The target is Rex, a bacterial redox-sensing transcriptional repressor. Its binding site is largely helical, with hydrophobic patches bordered by arginines.

Target sequence: MRNGAIPDIVIRRLPIYVRTLRRLAVAGVDNVSSEELATHLGVTAAQIRRDLSFFGRFGKQGKGYDVRHLIEEITRILHLDRTWDVALVGFGRLGQAIAHYRGFEEDGFRIAAIFDHNPDHIGQVVNGVVVLPDYQIESVVRESGIKIGIIAVPADAAQQVADQLIAGGVRAILNYAPVILRLPPGIWMREIDPTSALQSLTYYLEPAPVPDSVLSPGSFTTSWPGSNGGGTPGTTRS

Starting minibinder sequence: MTLREFLRKLAGMSYEELAAYFDEVLERYKELREEGDPDNDEELKAMEFMLFIIIAFEELKKAGIDDFSAFFGN

Predicted complex (target, then binder):
């Protein structure tokens, strides 16, 4: 008898761990304690140890975690040691931003199909993928074996799109539409509100006493090359 | 331009100005991407981020949020 499913919240934290560990590896860090990792993640060291214990033993007492080994193990656990094909529905400005975003491929996801209803968009090509009419969602998703869908259509079209994706065999949905989807059992879904990311950024618009260590580029998920001094003439940072 | 300055610039734009700015950034992104120069990688990442932030402001303007002065303290 199994001890039950791994909590969803634990699974959701694993990609954040991988992203942080990869930055540490680039910085030349070979080993990291749970305490050190906690300072980068905003969770406690105990939480990190508890999360990782669901997937086996990764650390050694007194030595912490081997950064590259932990990256490999979490990548395998999340099944990100393979590329996952993704269907994108909606090729308005949001869909175009998503389709051009290279970070998905770095994380093991490839936009393999794009759909829209607007004839001005149909036939456009992004990274070798042709934008198709949205009546083809079910058949293309089925024929291609696509299991992951991104919904980037307006709220009033989102439920119909979700139904078509699921009918084609999609089992995981990333929903950018501002609507609560009705989904059958066995469908995994995450909601992404484009404006919620903005709300977190507005904290930095006020003259707030935010420590420099919190504002460092390595502690923030977004980089801004124009503001990092690399593109500013006559400004040199030691 | 700092992130703070960029966000305040977008906050002052109409929906139509945001849409035009998105198209401008996207066209510059495509041109830079086609050059294929790995030295442009950081600039490409910044443009990808800019596109998502512009979208967020477009969504706020569509929802009728067109004055951020109370939100930013202005």
């Amino acid at each position: 008898m199994r001890n039950g499913a791994i909590p969803d919240i634990v699974i959701r934290r694993l990609p954040i761990y991988v992203r942080t560990l990869r930055r540490l590896a680039v910085a030349g860090v070979d080993n990291v304690s749970s305490e050190e990792l906690a300072t980068h993640l905003g969770v406690t060291a105990a939480q990190i140890r508890r999360d990782l214990s669901f997937f086996g033993r990764f650390g050694k007492q007194g030595k912490g975690y081997d950064v590259r080994h932990l990256i490999e193990e979490i990548t395998r656990i999340l099944h990100l040691d393979r590329t996952w094909d993704v269907a994108l529905v909606g090729f308005g400005r949001l869909g175009q931003a998503i389709a051009h975003y290279r970070g998905f491929e770095e994380d093991g996801f490839r936009i393999a199909a794009i759909f829209d209803h607007n004839p001005d968009h149909i036939g456009q090509v992004v990274n070798g993928v042709v934008v198709l009419p949205d009546y083809q969602i079910e058949s293309v998703v089925r024929e291609s074996g696509i299991k992951i869908g991104i919904i980037a259509v307006p709220a009033d079209a989102a439920q119909q799109v979700a139904d078509q994706l699921i009918a084609g065999g999609v089992r995981a949905i990333l929903n950018y539409a501002p609507v609560i989807l009705r989904l059958p059992p066995g469908i995994w879904m995450r909601e992404i509100d484009p404006t919620s990311a903005l709300q977190s950024l507005t904290y930095y618009l006020e003259p707030a006493p935010v420590p420099d260590s919190v504002l460092s580029p390595g502690s923030f998920t977004t980089s801004w090359p124009g503001s990092n001094g690399g593109g500013t003439p006559g400004t040199t940072r030691s | 331009m700092t992130l703070r300055e960029f966000l305040r610039k977008l906050a002052g734009m109409s929906y139509e100005e945001l849409a035009a700015y998105f198209d401008e950034v996207l066209e510059r992104y495509k041109e830079l991407r086609e050059e294929g120069d790995p030295d442009n990688d950081e600039e490409l990442k910044a443009m990808e981020f800019m596109l998502f932030i512009i979208i967020a402001f477009e969504e706020l303007k569509k929802a009728g949020i067109d004055d951020f002065s109370a939100f930013f303290g202005n």

All structures and binding changes described here are computed predictions, not experimental observations. Each mutant is made from the working design, the best binder so far, and its replacements are kept only if it improves on that design. The binder has 74 residues, so higher residue numbers always belong to the target.

## Mutant 1

Binder residues Glu43 and Met47, in helix 3, make no lasting target contact. Is p.Glu43Thr/p.Met47Leu expected to enhance or reduce affinity?

Prediction: Expected to reduce it. Neither new residue engages the target, and although the binder shifts, the contacts do not explain the loss.

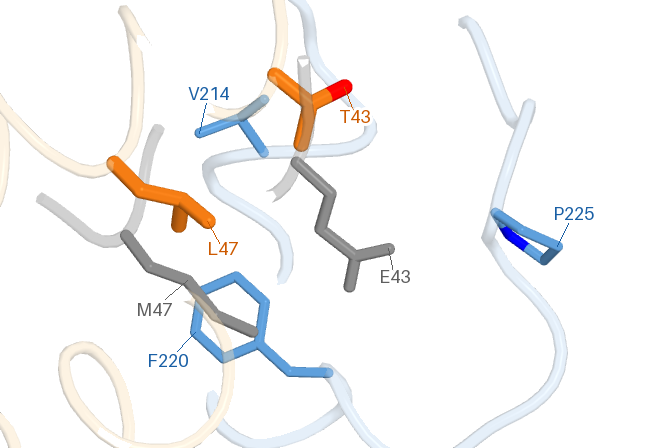
Replacements p.Glu43Thr/p.Met47Leu with target Val214, Phe220 and Pro225; old side chains are gray, new ones orange and target residues blue. Each close-up shows one of several predicted models, with close polar atoms joined by dashes; some don't hold up in repeat predictions, and the text doesn't count them.

## Mutant 2

Phe22 in helix 2 rests against target Arg93 and Ala97, and Ala56 in helix 3 against Leu198. Is the binder predicted to be worse after p.Phe22His/p.Ala56Leu?

Prediction: Yes, far worse. No reliable binding arrangement emerges. A more polar ring at 22 or extra bulk at 56 could be responsible.

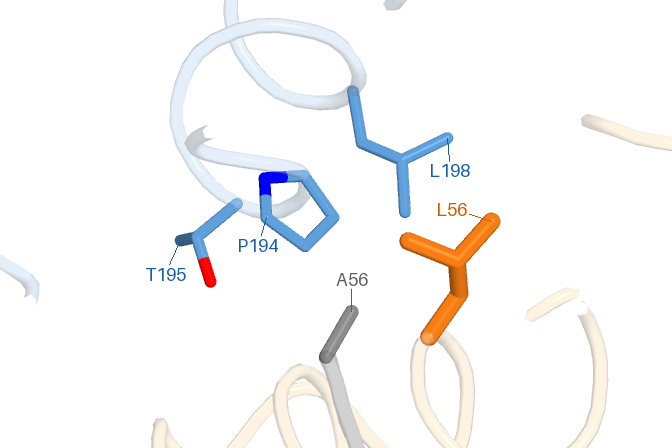
Replacement p.Ala56Leu with target Pro194, Thr195 and Leu198.

## Mutant 3

Loop residue Ser14 has no stable target contact, and Lys45 in helix 3 grazes target Arg102. Does p.Ser14Thr/p.Lys45Arg enhance modelled binding?

Prediction: Yes, and both replacements are kept. Arg45 forms a salt bridge with target Glu106, which plausibly outweighs its closeness to positively charged Arg102, though Thr14 may also contribute.

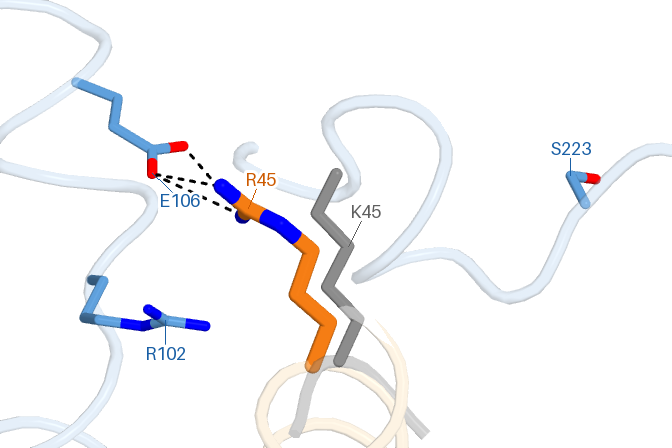
Replacement p.Lys45Arg with target Arg102, Glu106 and Ser223.

## Mutant 4

Leu7 in helix 1 touches target Leu205, while Arg33 in helix 2 lies against the like-charged Arg102. Is p.Leu7Val/p.Arg33Gln predicted to bind more tightly than the working design?

Prediction: No; binding is far weaker. Val7 still meets Leu205, but Gln33 only brushes Asn127, and binder Lys30 and Leu44 leave His100 and Arg102, respectively. Loosening this patch may explain the drop.

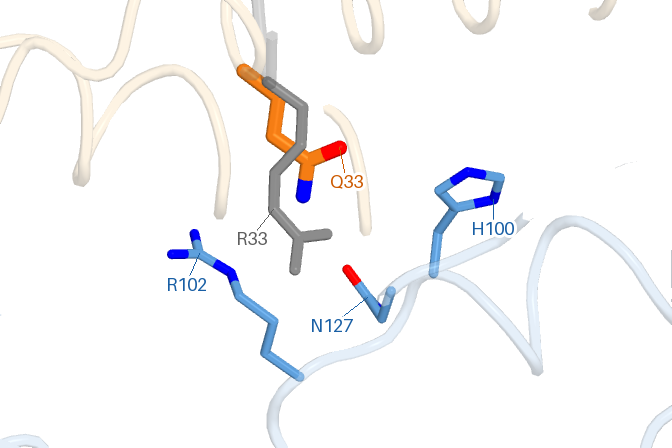
Replacement p.Arg33Gln with target His100, Arg102 and Asn127.

## Mutant 5

In helix 2, Tyr15 hydrogen-bonds to target Arg93, and Arg33 still lies against Arg102. Is the computed effect of p.Tyr15Gln/p.Arg33Glu on affinity positive, negative or null?

Prediction: Negative. Gln15 loses the hydrogen bond, and Glu33 merely skims His100 and Asn127. Reversing the charge brings no salt bridge with Arg102, so the lost contacts apparently go uncompensated.

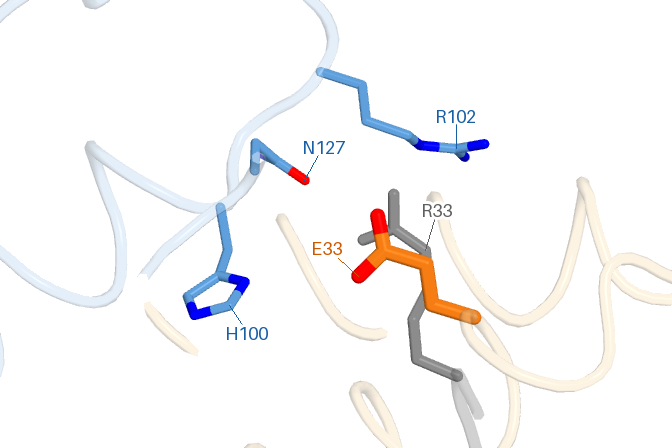
Replacement p.Arg33Glu with target His100, Arg102 and Asn127.

## Mutant 6

In helix 2, Ala19 lightly touches target Arg93, and Leu26 sits against Gln96 and His100. Does p.Ala19Tyr/p.Leu26Ser damage predicted binding?

Prediction: It does; binding suffers greatly. The binder cannot be placed with confidence. Tyrosine may crowd Arg93, and serine may be too small and polar to stand in for leucine.

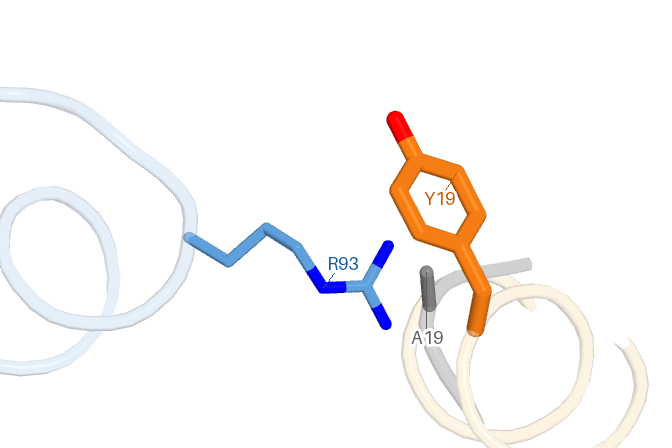
Replacement p.Ala19Tyr with target Arg93.

## Mutant 7

Ala56 in helix 3 contacts target Leu198. Is p.Ala56Leu alone expected to enhance or reduce affinity?

Prediction: Expected to do neither, so alanine stays. Leu56 meets target Pro194 instead, while binder Leu60 picks up Leu198, seemingly an even exchange. This points to His22 as the likelier problem in mutant 2.

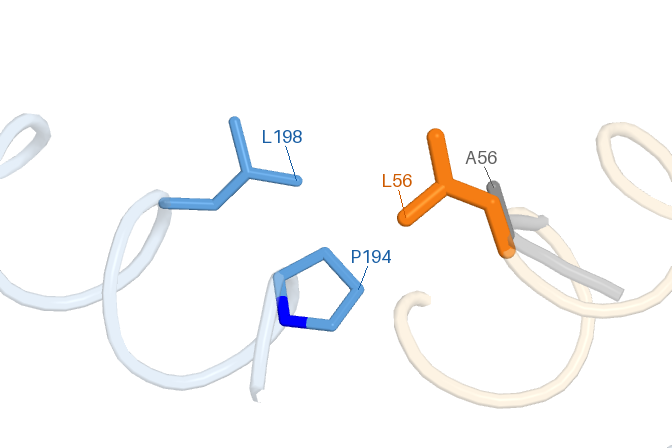
Replacement p.Ala56Leu with target Pro194 and Leu198, the old binder superimposed on the new arrangement.

## Mutant 8

Ala56 touches target Leu198, and the backbone of loop residue Gly73 hydrogen-bonds to Glu206. Is the binder predicted to be worse after p.Ala56His/p.Gly73Asn?

Prediction: Yes, it binds worse. His56 contacts Pro194, and Asn73 loses the hydrogen bond. Either that loss or a polar ring in a hydrophobic patch could account for it.

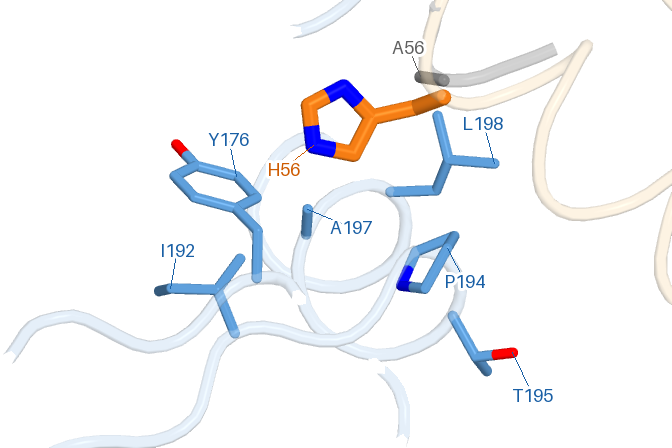
Replacement p.Ala56His with target Tyr176, Pro194, Ala197 and Leu198.

## Mutant 9

In helix 3, Arg45 pairs with target Glu106, and Ile55 presses against Arg93 and Leu94. Does p.Arg45Leu/p.Ile55Phe enhance modelled binding?

Prediction: No, it sharply reduces binding. No dependable complex is found. Leucine cannot form the salt bridge, and phenylalanine may be too bulky at 55.

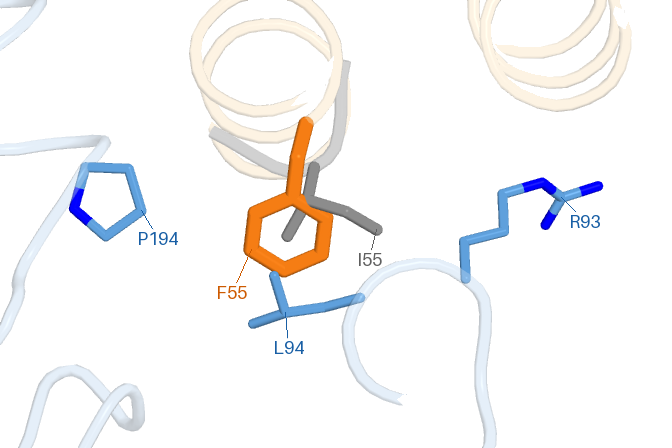
Replacement p.Ile55Phe with target Arg93, Leu94 and Pro194.

## Mutant 10

Phe52 in helix 3 covers target Ala97, Ile98 and Tyr101, a turn away from Ile55 on Arg93 and Leu94. Is p.Phe52Leu/p.Ile55Ala predicted to bind more tightly than the working design?

Prediction: Yes, and both replacements carry forward. Leu52 keeps the same partners, while Ala55 touches only Leu94. The binder shifts: Tyr15 releases target Arg93, which gains a salt bridge with binder Asp23 and a hydrogen bond with the Ala19 backbone. Smaller side chains may let the helices settle around Arg93.

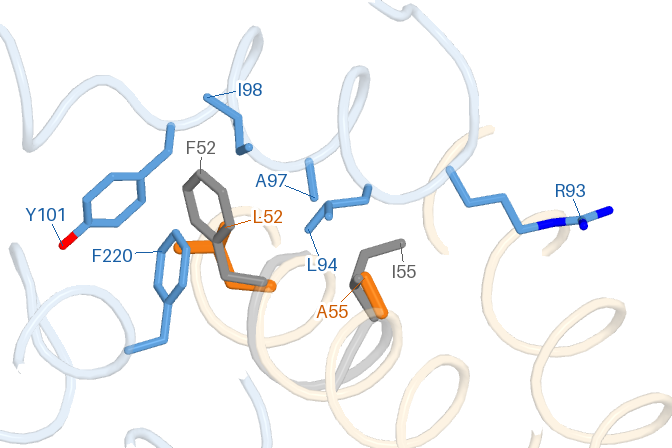
Replacements p.Phe52Leu/p.Ile55Ala with target Arg93, Leu94, Ala97, Ile98 and Tyr101.

## Mutant 11

Ala63 in helix 3 has no persistent target contact. Is the computed effect of p.Ala63Arg on affinity positive, negative or null?

Prediction: Positive, and Arg63 joins the working design. It hydrogen-bonds to the backbone of target Tyr176 and lies against Pro178 and Pro194. Its length probably extends the interface to a surface that alanine cannot reach.

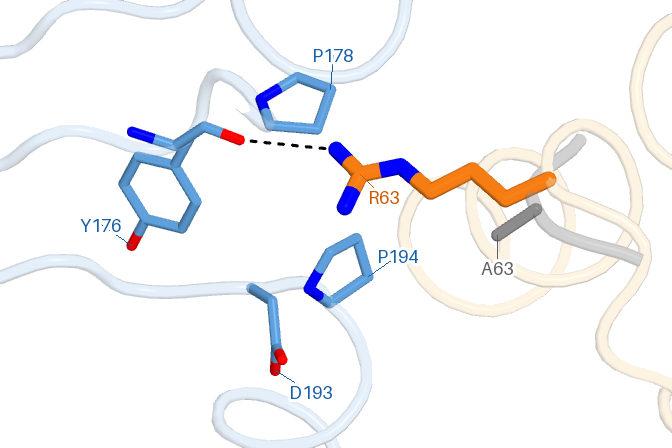
Replacement p.Ala63Arg with target Tyr176, Pro178 and Pro194, the old binder superimposed on the new arrangement.

## Mutant 12

Phe22 in helix 2 rests on target Arg93 and Ala97. Does p.Phe22His alone damage predicted binding?

Prediction: It does, severely. His22 keeps touching Arg93 and hydrogen-bonds to its backbone but loses Ala97, while binder Phe49 leaves Tyr101 and Leu201. A new hydrogen bond seems a poor substitute for the larger hydrophobic ring.

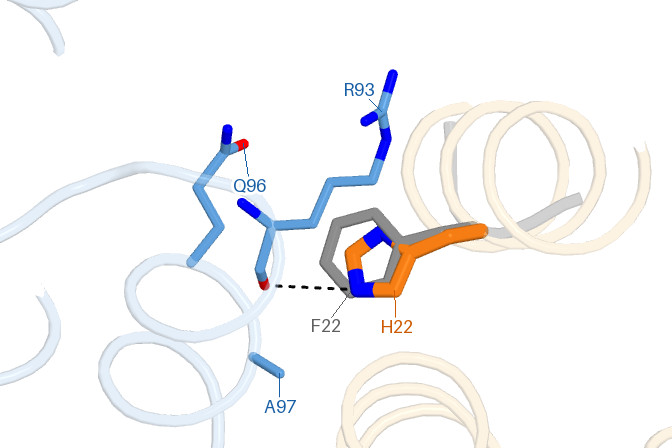
Replacement p.Phe22His with target Arg93, Gln96 and Ala97.

## Mutant 13

Glu59 in helix 3 leans on target Pro194. Is p.Glu59Ser expected to enhance or reduce affinity?

Prediction: Expected to do neither, so glutamate stays. Ser59 scarcely reaches Pro194, and binder Arg63 loses its hydrogen bond. New contact between binder Leu51 and target Ala97 may compensate.

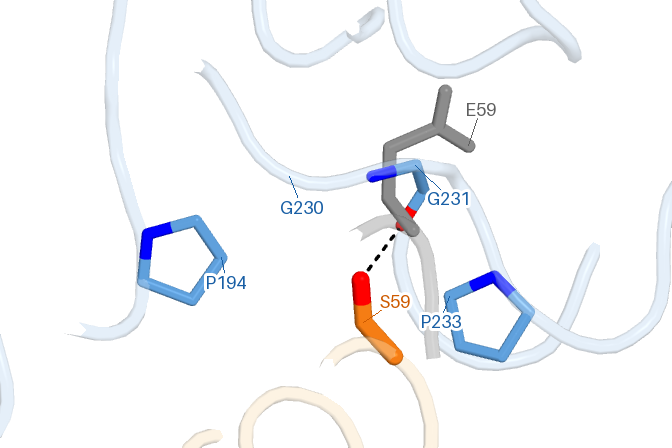
Replacement p.Glu59Ser with target Pro194, Gly230, Gly231 and Pro233.

## Mutant 14

In helix 2, Ala19 touches target Arg93 and hydrogen-bonds to it through the backbone, while Arg28 has no regular partner. Is the binder predicted to be worse after p.Ala19Tyr/p.Arg28Trp?

Prediction: Yes, much worse. Tyr19 keeps those contacts and Trp28 makes none, so local contacts offer little explanation. The added bulk may act indirectly, since the binder shifts and its Arg45, Phe49 and Arg63 lose interactions.

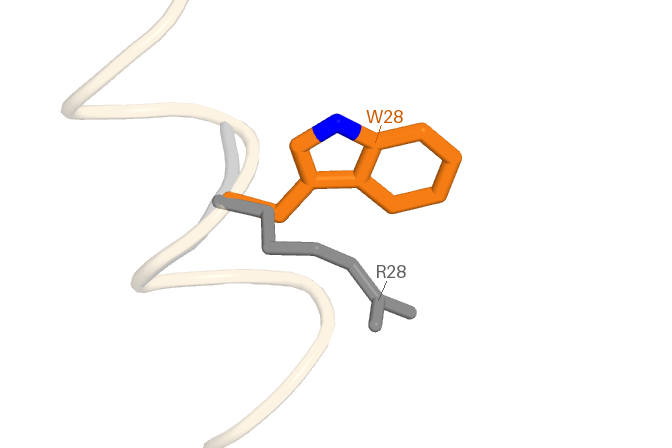
Replacement p.Arg28Trp, the old binder superimposed on the new arrangement, with no target residue near enough to draw.

## Mutant 15

In helix 3, Ala46 lacks a steady partner, whereas Glu48 lies along target His100, Tyr101 and Arg102, holding Arg102 by a salt bridge and a hydrogen bond to its backbone. Does p.Ala46Leu/p.Glu48Asp enhance modelled binding?

Prediction: No, it greatly reduces binding. The binder's placement becomes uncertain. Aspartate keeps the charge but may be too short for this network, and crowding by Leu46 is also possible.

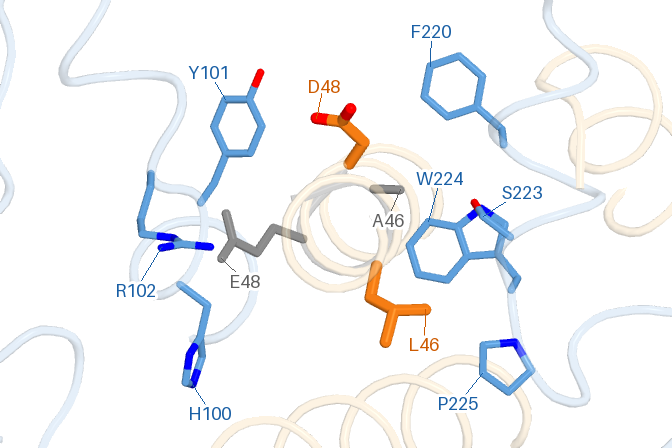
Replacements p.Ala46Leu/p.Glu48Asp overlaid on the earlier complex, with target His100, Tyr101, Arg102 and Trp224.

## Mutant 16

In helix 3, Arg45 contacts target Arg102 and Glu106, and Phe49 touches Tyr101 and Leu201. Is p.Arg45Asp/p.Phe49Ile predicted to bind more tightly than the working design?

Prediction: No; binding is far weaker. No trustworthy arrangement results. Asp45 may repel Glu106, and isoleucine may not span the surface that the ring covers.

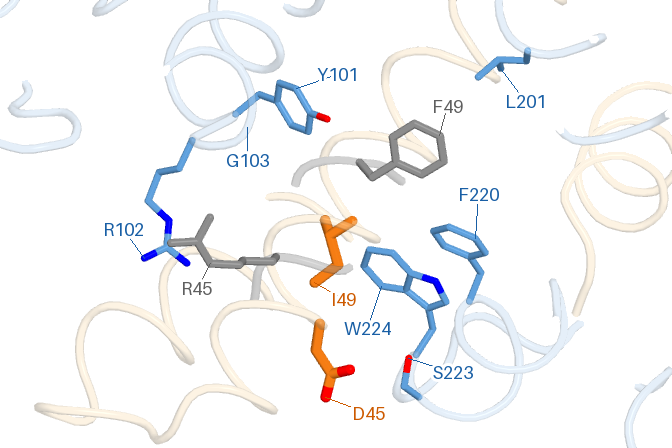
Replacements p.Arg45Asp/p.Phe49Ile overlaid on the earlier complex, with target Tyr101, Arg102 and Leu201.

## Mutant 17

In helix 2, Arg28 makes no lasting contact, and Tyr29 lies against target His100. Is the computed effect of p.Arg28Lys/p.Tyr29Glu on affinity positive, negative or null?

Prediction: Strongly negative. Lys28 stays unengaged, Glu29 hydrogen-bonds to His100, and binder Arg45 no longer rests on Arg102. His100 may be better served by an aromatic neighbour, though the replacements are not tested separately.

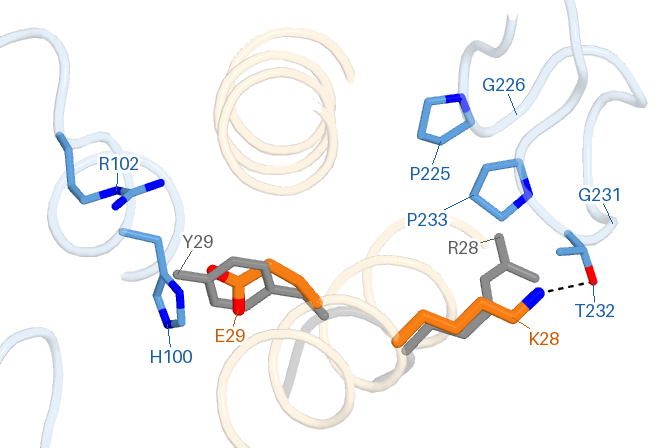
Replacements p.Arg28Lys/p.Tyr29Glu with target His100, Arg102 and Pro225.

## Mutant 18

In helix 3, Ala56 touches target Leu198, and Leu60 covers Pro194, Thr195 and Leu198. Does p.Ala56Leu/p.Leu60Val damage predicted binding?

Prediction: It doesn't; binding improves, and both replacements are kept. Leu56 reaches Leu94, Pro194, Ala197 and Leu198, while Val60 retains Pro194 and Thr195. Since Leu56 alone is neutral in mutant 7, the smaller valine may make room for it, although the replacements adopted in between could also matter.

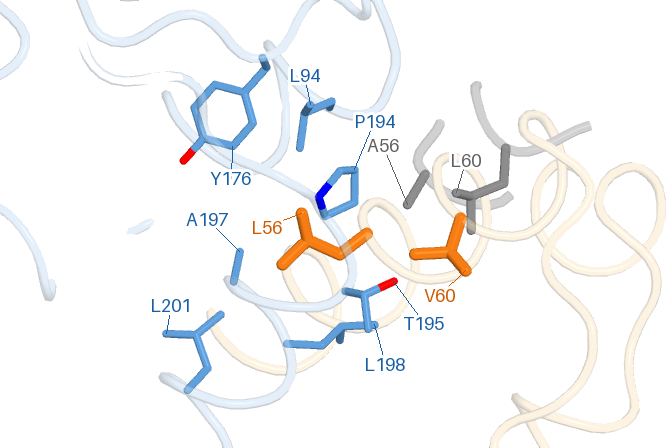
Replacements p.Ala56Leu/p.Leu60Val with target Leu94, Pro194, Thr195, Ala197 and Leu198.

## The best design

Mutant 18 is the best overall and is predicted to bind far better than the starting binder. It carries p.Ser14Thr/p.Lys45Arg/p.Phe52Leu/p.Ile55Ala/p.Ala56Leu/p.Leu60Val/p.Ala63Arg.

Final sequence: MTLREFLRKLAGMTYEELAAYFDEVLERYKELREEGDPDNDEELRAMEFMLLIIALFEEVKKRGIDDFSAFFGN

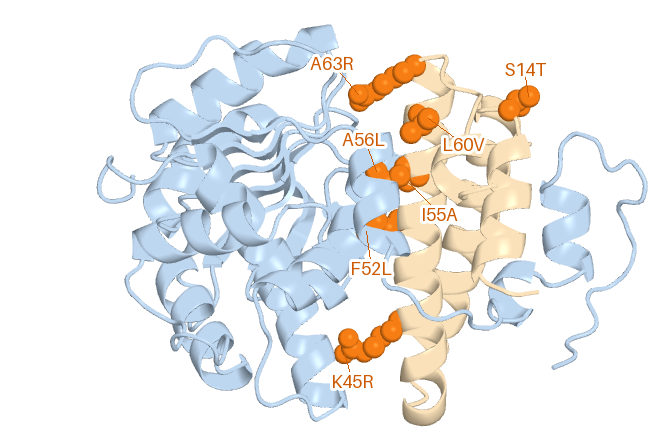
The final complex, with the target pale blue, the binder pale orange and side chains that differ from the start as orange spheres.

## What Rex wants from a binder

The predictions favor a hydrophobic centre with side chains sized to fit together. Binder Phe22 covers target Arg93 and Ala97, Phe49 and Leu52 meet Tyr101 and Leu201, and small Ala55 sits on Leu94. Leu56, paired with Val60, fills the patch around Pro194 and Leu198.

Around this centre they favor charged side chains with suitable reach: binder Asp23 for target Arg93, Glu48 for Arg102, Arg45 for Glu106, and Arg63 for the Tyr176 backbone. Binder Tyr29 and Arg33 appear worth keeping, despite the like charge beside the latter.

The clearest thing to avoid is histidine at 22. Paired replacements also argue, less directly, against aromatic bulk at 19 or 55, a small polar residue at 26, a shorter acid at 48, and acids at 29, 33 or 45. On this surface, the predictions favor preserving aromatic packing over trading it for a hydrogen bond.